# Design review: a nanobody against a sigma-70 factor

The target is a sigma-70 family RNA polymerase sigma factor from Bacteroidota.

Target sequence: MTISKGKADQELDYTSLEDIQLIEQVVKNNDSKLFGILYDRYSNIVYNKCLSFVKSKDEAQDLTHDIFIKLFFQLKKFKGDAKFSTWLYSFTYNFCVNYVQRKYQKKKETFQRLDDLQHHPYEEIDDSEIYKMQAERLQRSLQSLDPNDKMVLLMKYMDGMSHKEIQQSIGVGESAVKMRINRAKQRLLDIYKNID

Starting nanobody, numbered sequentially along its chain: EVQLVESGGGLVQPGGSLRLSCAASGFTSSIEIMGWFRQAPGQEREFVALILRRTGDTDYSDSARGRFTISRDNAKNTVYLQMNSLKPEDTGVYFCAALARNGGTPGSLVGYWGQGTQVTVSS

Here is the predicted structure of the unmutated complex.
């Protein structure tokens, strides 16, 4: 653990604040001790999300640390348009995807161009296909999935984000979000069917 | 335990360029992130750019993106802000900022600020 924990002399007043109120105080005062309260609330959640993208506990710990350091510097970017947790999860996923793509350059294999969408047979994948999957086999299948596909599935099905929230997170239009989610489901299903 | 000294500010015409430097000294191995904030008269400090020590990742405010570039020289413990296409609204005091680990306290971060360097964009 590398980011400060909230100190005892302030815990009683600030630890009961809602996220948005606490963030206001952190930003106003640039207070790393108050930021430690946000860290305490979310560090395990962020760590577990990082584990979805990297294989080692040490690497996930490093990512978690870097995410919170960057978050502290950029906390003023949170405008309160959504719940902080939703915003933080998007922040975390984008960080993890960028990290994986930079570190594992060969996994940057071409996301097919827009015209490929028009030539590829399109099948609507019903959500029941995902919900039928066995948990252990699904987990192994997710590990093999492209990080961008993994991100949109985690946002949609683990975090319960709306299409609008996903749009804001990845910066694309609603029809593109629907297409990416469906493609990610199809690719996950293909991996799932072929994994032992 | 960490000291930050900015330099490179000055007077420049609109459309001009400046390069700011921030030299860190003291216990610099504890630094996790460095960046730049700015403050116009009567306004709050606002984020400009950052660079993460471990990965070298950079990020920028919307007003800086495409015009400003943050970079580092780890051997000199120095970060730079190259500012191009300067506008009158870029006028202000530019502060270097760092977050560093608190040496004896695991999980603690301490913020450090430089004294600032004035940038004035005026015809």
């Amino acid at each position: 653990m590398t980011i400060s924990k909230g100190k005892a002399d302030q815990e009683l007043d600030y630890t009961s604040l809602e996220d948005i109120q606490l963030i206001e105080q952190v930003v106003k005062n640039n207070d790393s001790k108050l930021f430690g309260i946000l860290y305490d609330r979310y560090s395990n959640i962020v760590y577990n999300k990082c584990l979805s993208f990297v294989k080692s506990k040490d690497e996930a710990q490093d990512l978690t640390h870097d995410i919170f350091i960057k978050l502290f510097f950029q906390l003023k970017k949170f405008k309160g348009d959504a719940k902080f947790s939703t915003w933080l999860y998007s922040f975390t996923y984008n960080f993890c995807v960028n990290y994986v793509q930079r570190k594992y350059q060969k996994k940057k294999e071409t996301f097919q161009r827009l015209d490929d969408l028009q030539h590829h047979p399109y099948e609507e994948i019903d959500d029941s296909e995902i919900y039928k999957m066995q948990a252990e086999r699904l987990q192994r299948s997710l590990q093999s999935l492209d990080p961008n596909d993994k991100m949109v599935l985690l946002m949609k099905y683990m975090d319960g984000m709306s299409h609008k929230e996903i749009q804001q997170s990845i910066g694309v239009g609603e029809s593109a979000v629907k297409m990416r989610i469906n493609r990610a489901k199809q690719r996950l299903l293909d991996i799932y069917k072929n994994i032992d | 335990e960490v000291q930050l000294v900015e330099s490179g500010g000055g007077l420049v015409q609109p459309g001009g360029s400046l390069r700011l430097s921030c030299a860190a000294s003291g216990f610099t191995s504890s630094i996790e992130i460095m960046g730049w904030f700015r403050q116009a008269p009567g306004q709050e400090r606002e984020f400009v750019a950052l660079i993460l020590r471990r990965t070298g990742d950079t990020d920028y405010s919307d007003s800086a993106r495409g015009r400003f570039t943050i970079s580092r020289d780890n051997a000199k413990n120095t970060v730079y802000l190259q500012m191009n296409s300067l506008k009158p609204e870029d006028t202000g005091v530019y502060f270097c900022a760092a977050l560093a680990r608190n040496g004896g306290t695991p999980g603690s971060l301490v913020g450090y600020w430089g004294q600032g360097t004035q940038v004035t964009v005026s015809s």

All structures and binding outcomes here are predictions, with no experimental measurements behind them.

## L109F

Versus the starting design, L109F is predicted to bind better. In CDR3, Leu109 rests against target Ile69 and makes a backbone hydrogen bond to target Ser32. Phe109 keeps both and also reaches target Phe35, suggesting that the ring fills this hydrophobic patch more fully. Binder Arg54 loses its packing against target Asp66. The mutation is carried forward.

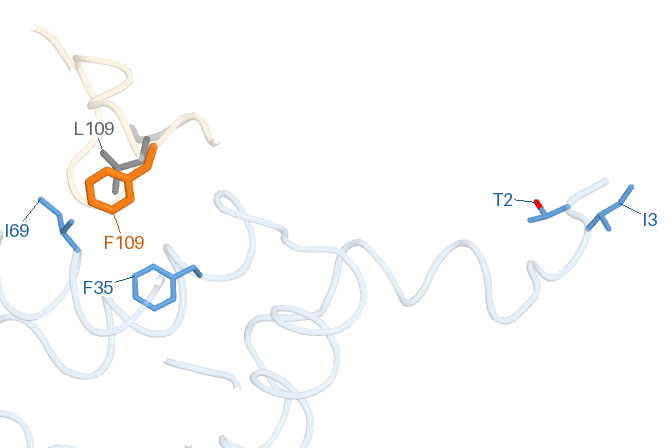
L109F beside target Phe35 and Ile69, with the old side chain gray, the new one orange and target residues blue. Dashes in these pictures mark polar contacts in a single prediction; the text counts only contacts that most of the models share.

## N102S and G107Y

This variant is predicted to bind tighter than the best design so far. In CDR3, neither Asn102 nor Ser102 holds a lasting target contact. Gly107 only grazes the target, whereas Tyr107 lies against its Gly36 and Tyr39, and binder Leu99 gains contact with target Ile69. The added aromatic surface is a plausible explanation, but neither mutation is tested alone. Both are kept.

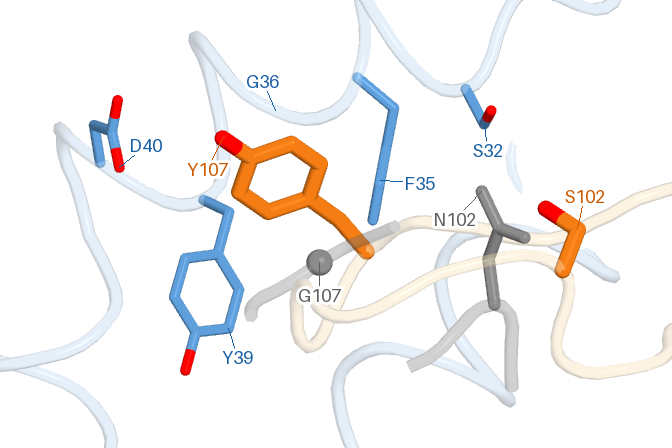
G107Y and N102S, shown with target Ser32, Phe35, Gly36 and Tyr39.

## L52Y and A97V

Predicted binding is greatly diminished by this pair. Beforehand, Leu52 in CDR2 touches target Asp66 and Phe95, and Ala97 in CDR3 touches target Phe73. The variant cannot be placed reliably on the target. Either larger side chain might crowd the interface, and neither is kept.

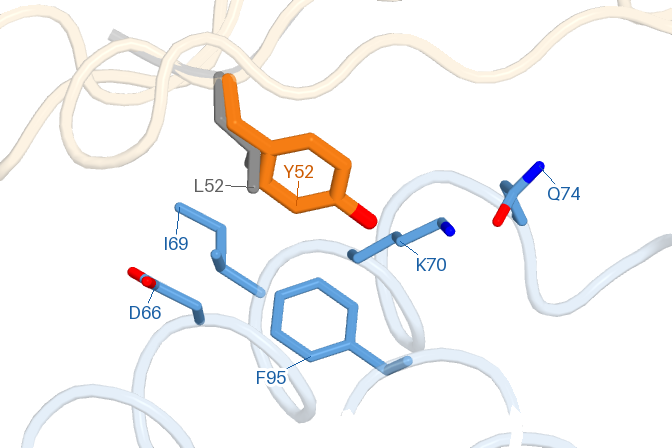
L52Y overlaid on the earlier design's pose, near target Asp66, Ile69, Lys70 and Phe95.

## G35A and L50F

With G35A and L50F, predicted affinity is roughly maintained. Gly35 in CDR1 skims target Phe73, while Ala35 has no steady partner. Leu50 in CDR2 spans target Lys70, Phe73 and Gln74, but Phe50 retains only Lys70.

The binder shifts, losing its Phe37 and Phe47 contacts with target Phe73 and its Glu44 salt bridge to target Lys76. Its Glu32 nears the like-charged target Asp66, while its Arg54 gains packing and a hydrogen bond with target His65, possibly offsetting the losses. The pair is not adopted.

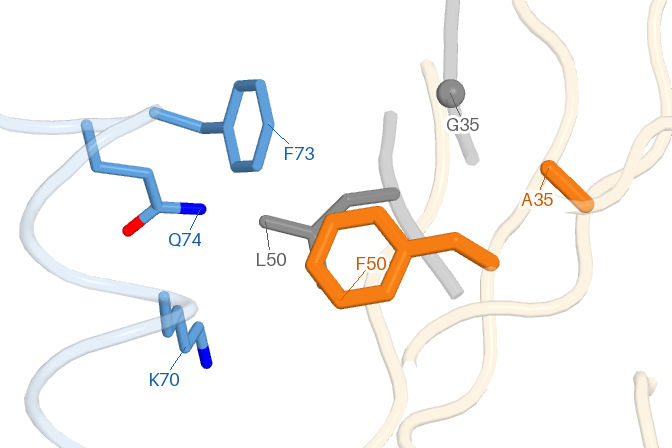
L50F and G35A with target Lys70, Phe73 and Gln74.

## I33V

Relative to the best design so far, predicted binding deteriorates sharply with I33V. Ile33 in CDR1 sits against target Ile69 and Phe73. Valine is just one carbon smaller, yet the variant has no dependable binding orientation, so contacts cannot explain the size of the loss. Ile33 stays.

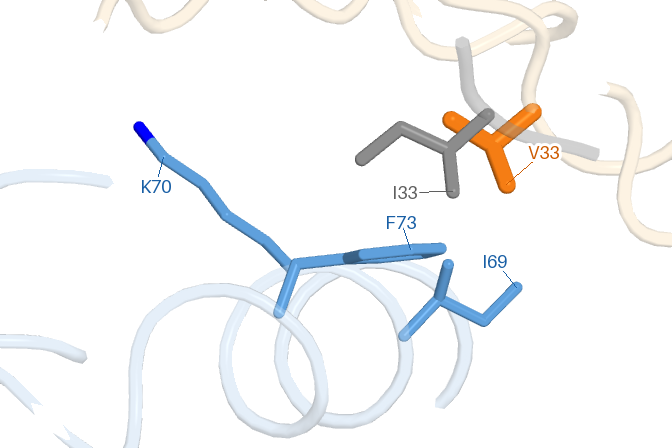
I33V beside target Ile69, Lys70 and Phe73.

## S30R and I33V

In predicted binding, this CDR1 pair is a large step backward and is dropped. Neither Ser30 nor Arg30 engages the target steadily, and Val33 keeps isoleucine's contacts with target Ile69 and Phe73. Binder Asp57 gains a salt bridge to target Lys70, but binder Glu32 loses packing against target His65 and approaches the negative charge of target Asp66. Since I33V also fares badly alone, S30R need not be the cause.

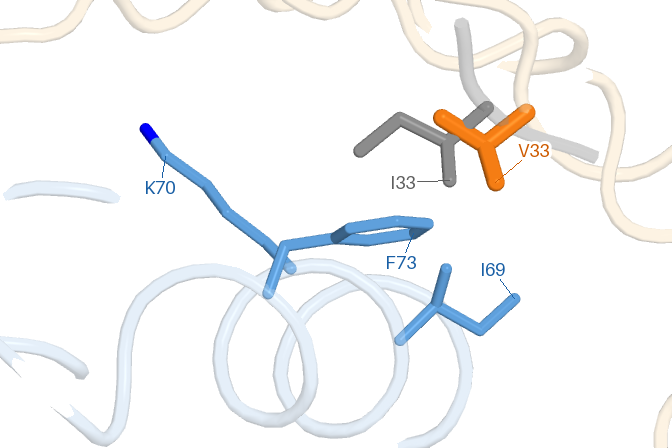
I33V in the double mutant, with target Ile69, Lys70 and Phe73.

## E32N

Versus the best design so far, E32N is predicted to bind far worse. Glu32 in CDR1 hydrogen-bonds to target His65 and leans on both His65 and Ile69. The shorter, neutral Asn32 retains only Ile69. Binder Phe109 also leaves His65, gaining target Phe35. Glutamate's reach or charge may matter here, and it is retained.

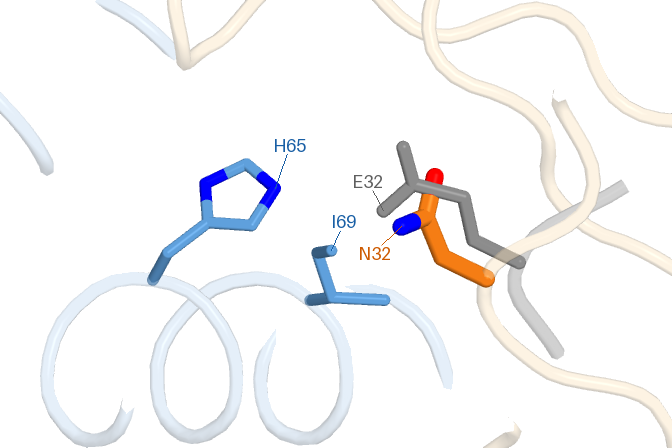
E32N with target His65 and Ile69.

## M34L

The M34L variant is expected to bind much more weakly than the best design so far. Met34 in CDR1 only brushes target Phe73, and the leucine variant yields no trustworthy placement. A branched side chain might disturb the nanobody's own packing, but the contacts offer no explanation. Met34 stays.

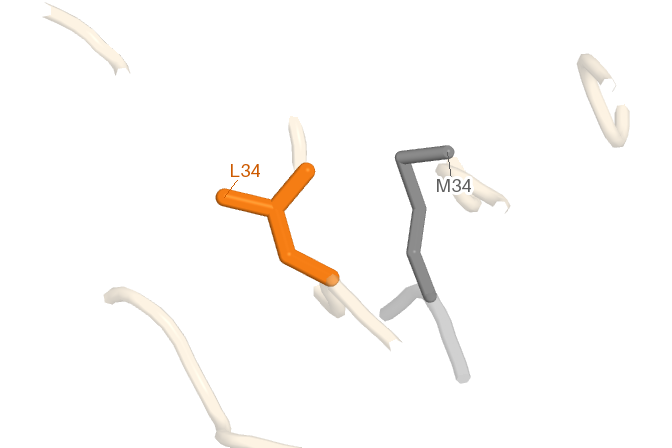
M34L, with no target residue close enough to be drawn.

## E32Y

Computed binding is greatly diminished by E32Y. Binder Tyr32 still touches target His65 and Ile69 but lacks glutamate's hydrogen bond to His65. That histidine also loses its contact with binder Phe109, though it gains a backbone hydrogen bond from binder Pro106. Together with E32N, this suggests that packing alone does not replace the carboxylate. Glu32 is kept.

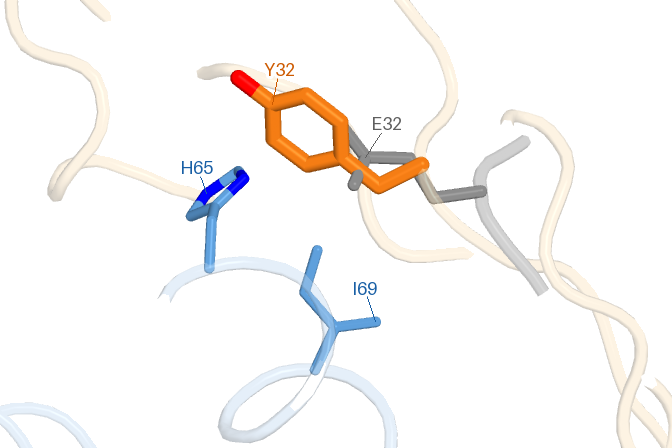
E32Y beside target His65 and Ile69.

## F109M

With F109M, predicted affinity worsens greatly. In the best design so far, binder Phe109 contacts target His65, Ile69 and Phe72. Met109 preserves the backbone hydrogen bond to target Ser32 but packs against Ile69 alone. A flexible chain appears to cover this surface less well than a broad ring, so Phe109 remains.

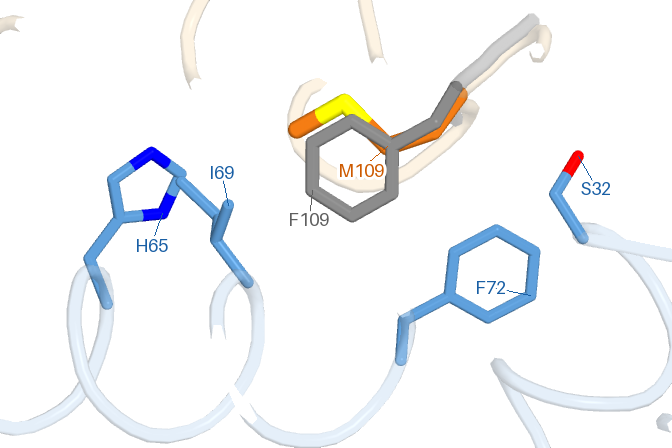
F109M with target Ser32, His65, Ile69 and Phe72.

## I33A

Relative to the best design so far, modelled binding deteriorates with I33A. Binder Ala33 keeps target Phe73 but gives up target Ile69, which binder Leu52 now reaches. Among other changes, the binder loses contacts from Leu50 to target Gln74, Leu52 to target Phe95 and Ala97 to target Phe73. The losses may outweigh the gains in this rearrangement, and the mutation is set aside.

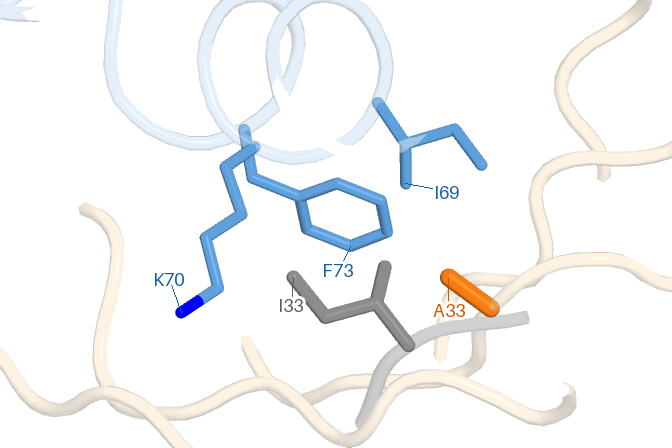
I33A near target Ile69, Lys70 and Phe73.

## Y107G and F109Y

In predicted binding, this pair is neither a clear gain nor a clear loss. Returning binder position 107 to glycine leaves only glancing contact with target Gly36 and Tyr39. Binder Tyr109 keeps target Ser32, Ile69 and Phe72, exchanges His65 for Phe35, and adds a hydrogen bond to the Ile69 backbone. The two mutations may offset each other. Binder Glu32 also loses its hydrogen bond to target His65, so that bond is apparently not always essential. The best design so far is unchanged.

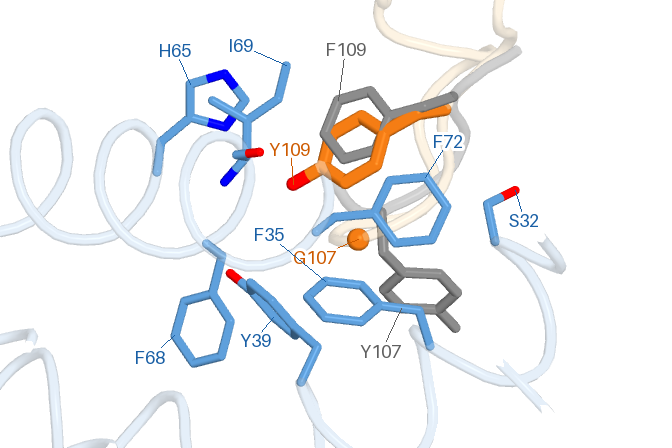
F109Y and Y107G among target Ser32, Phe35, Tyr39, His65, Ile69 and Phe72.

## R54K

Versus the best design so far, R54K is predicted to bind far worse. Arg54 in CDR2 lies against target Asp62 and forms a salt bridge with target Asp66. Lys54 holds no lasting contact, the binder shifts, and its Glu44 salt bridge to target Lys76 disappears. Positive charge alone seems insufficient, perhaps because arginine's longer reach and forked end suit this acidic patch. Arg54 stays.

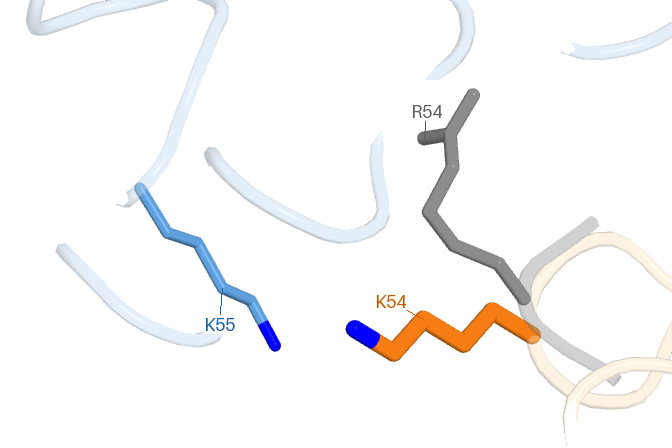
R54K with the old binder overlaid on the new pose, showing target Lys55.

## I33G

The I33G variant is predicted to bind tighter than the best design so far, and it is carried forward. Binder Gly33 scarcely reaches target Ile69 and Phe73, both former partners of isoleucine. Binder Leu52 gains Ile69, and binder Phe109 gains target Phe35 and Tyr39. Meanwhile binder Ala97 and Leu99 release Phe73, and binder Pro106 releases Tyr39.

Because valine and alanine both do worse than isoleucine, smaller is not simply better. Glycine's backbone freedom or complete lack of a side chain may allow a fit that neither can adopt.

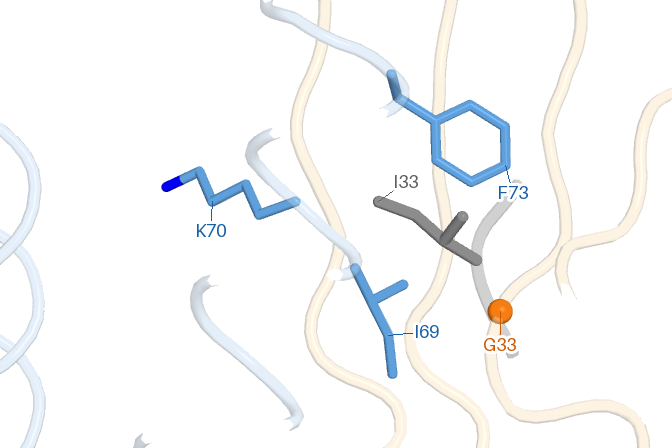
I33G with target Ile69, Lys70 and Phe73.

## L50I and L52K

Predicted binding is greatly diminished by these CDR2 mutations. Leu50 contacts target Lys70, Phe73 and Gln74, and Leu52 contacts target Asp66 and Ile69, but the variant has no reliable docking position to compare. Altered branching at 50 or a new charge beside hydrophobic surface at 52 could be responsible. Neither is kept.

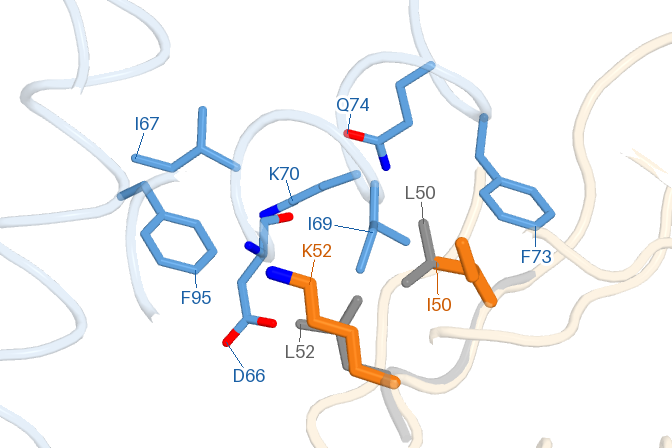
L50I and L52K overlaid on the earlier design's pose, near target Asp66, Ile69, Lys70, Phe73 and Gln74.

## R54Y and L99I

In predicted binding, this pair is a step backward from the best design so far. Binder Arg54 forms salt bridges with target Asp62 and Asp66. Tyr54 instead touches target Glu59, Asp62, Leu63 and Tyr99, with a hydrogen bond to Tyr99 and a backbone one to Asp66. Binder Ile99 keeps target Ile69 but trades Phe72 for Phe73.

Elsewhere, binder Thr55 gains hydrogen bonds to Asp66, while binder Glu44, Phe47 and Leu50 lose contacts with target Lys76, Gln74 and Lys70, respectively. The new contacts may not repay the lost salt bridges, though the two mutations' effects cannot be separated. Both are dropped.

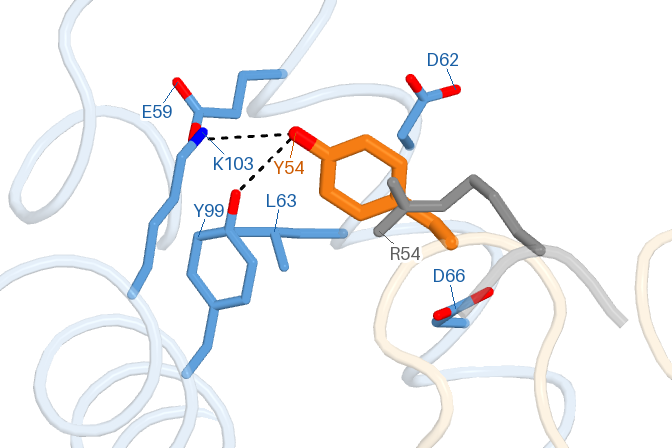
R54Y with target Glu59, Asp62, Leu63, Asp66 and Tyr99.

## The final design and what the target favors

The best design overall carries I33G, N102S, G107Y and L109F. It is predicted to bind far better than the start, with a confidently modelled interface.

Final sequence: EVQLVESGGGLVQPGGSLRLSCAASGFTSSIEGMGWFRQAPGQEREFVALILRRTGDTDYSDSARGRFTISRDNAKNTVYLQMNSLKPEDTGVYFCAALARSGGTPYSFVGYWGQGTQVTVSS

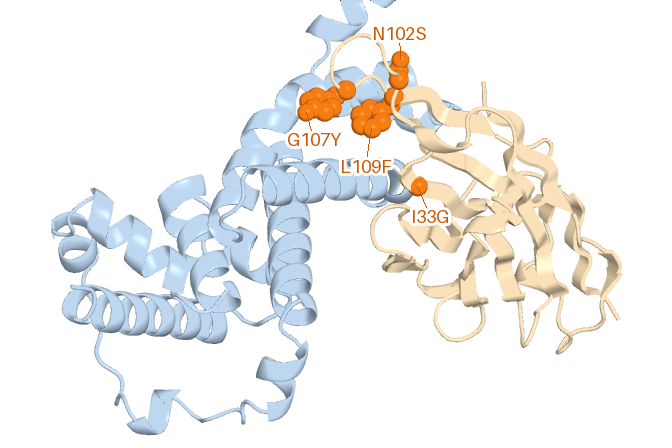
The whole final complex, with the target pale blue, the binder pale orange and side chains that differ from the start as orange spheres.

The predictions favor hydrophobic coverage of the target helix bearing Ile69, Phe72 and Phe73, supplied by binder Phe37, Phe47, Leu50, Leu52 and Leu99. Near target Phe35 and Tyr39, they favor an aromatic ring at binder position 109 over leucine or methionine. Tyrosine at 107 fits alongside, although its own contribution is not isolated.

Around this core, the models favor arginine at binder position 54, facing target Asp62 and Asp66, and glutamate at 32 over asparagine or tyrosine. Binder Glu44, Asp57 and Asp59 pair with target Lys76, Arg102 and Lys70, respectively, though none is tested by mutation. At binder position 33, glycine is preferred, followed by isoleucine.

The predictions argue against I33A and the pairs L52Y with A97V, L50I with L52K, and R54Y with L99I. They also warn against assuming that a similar side chain is safe: I33V, M34L and R54K each bring a large predicted loss.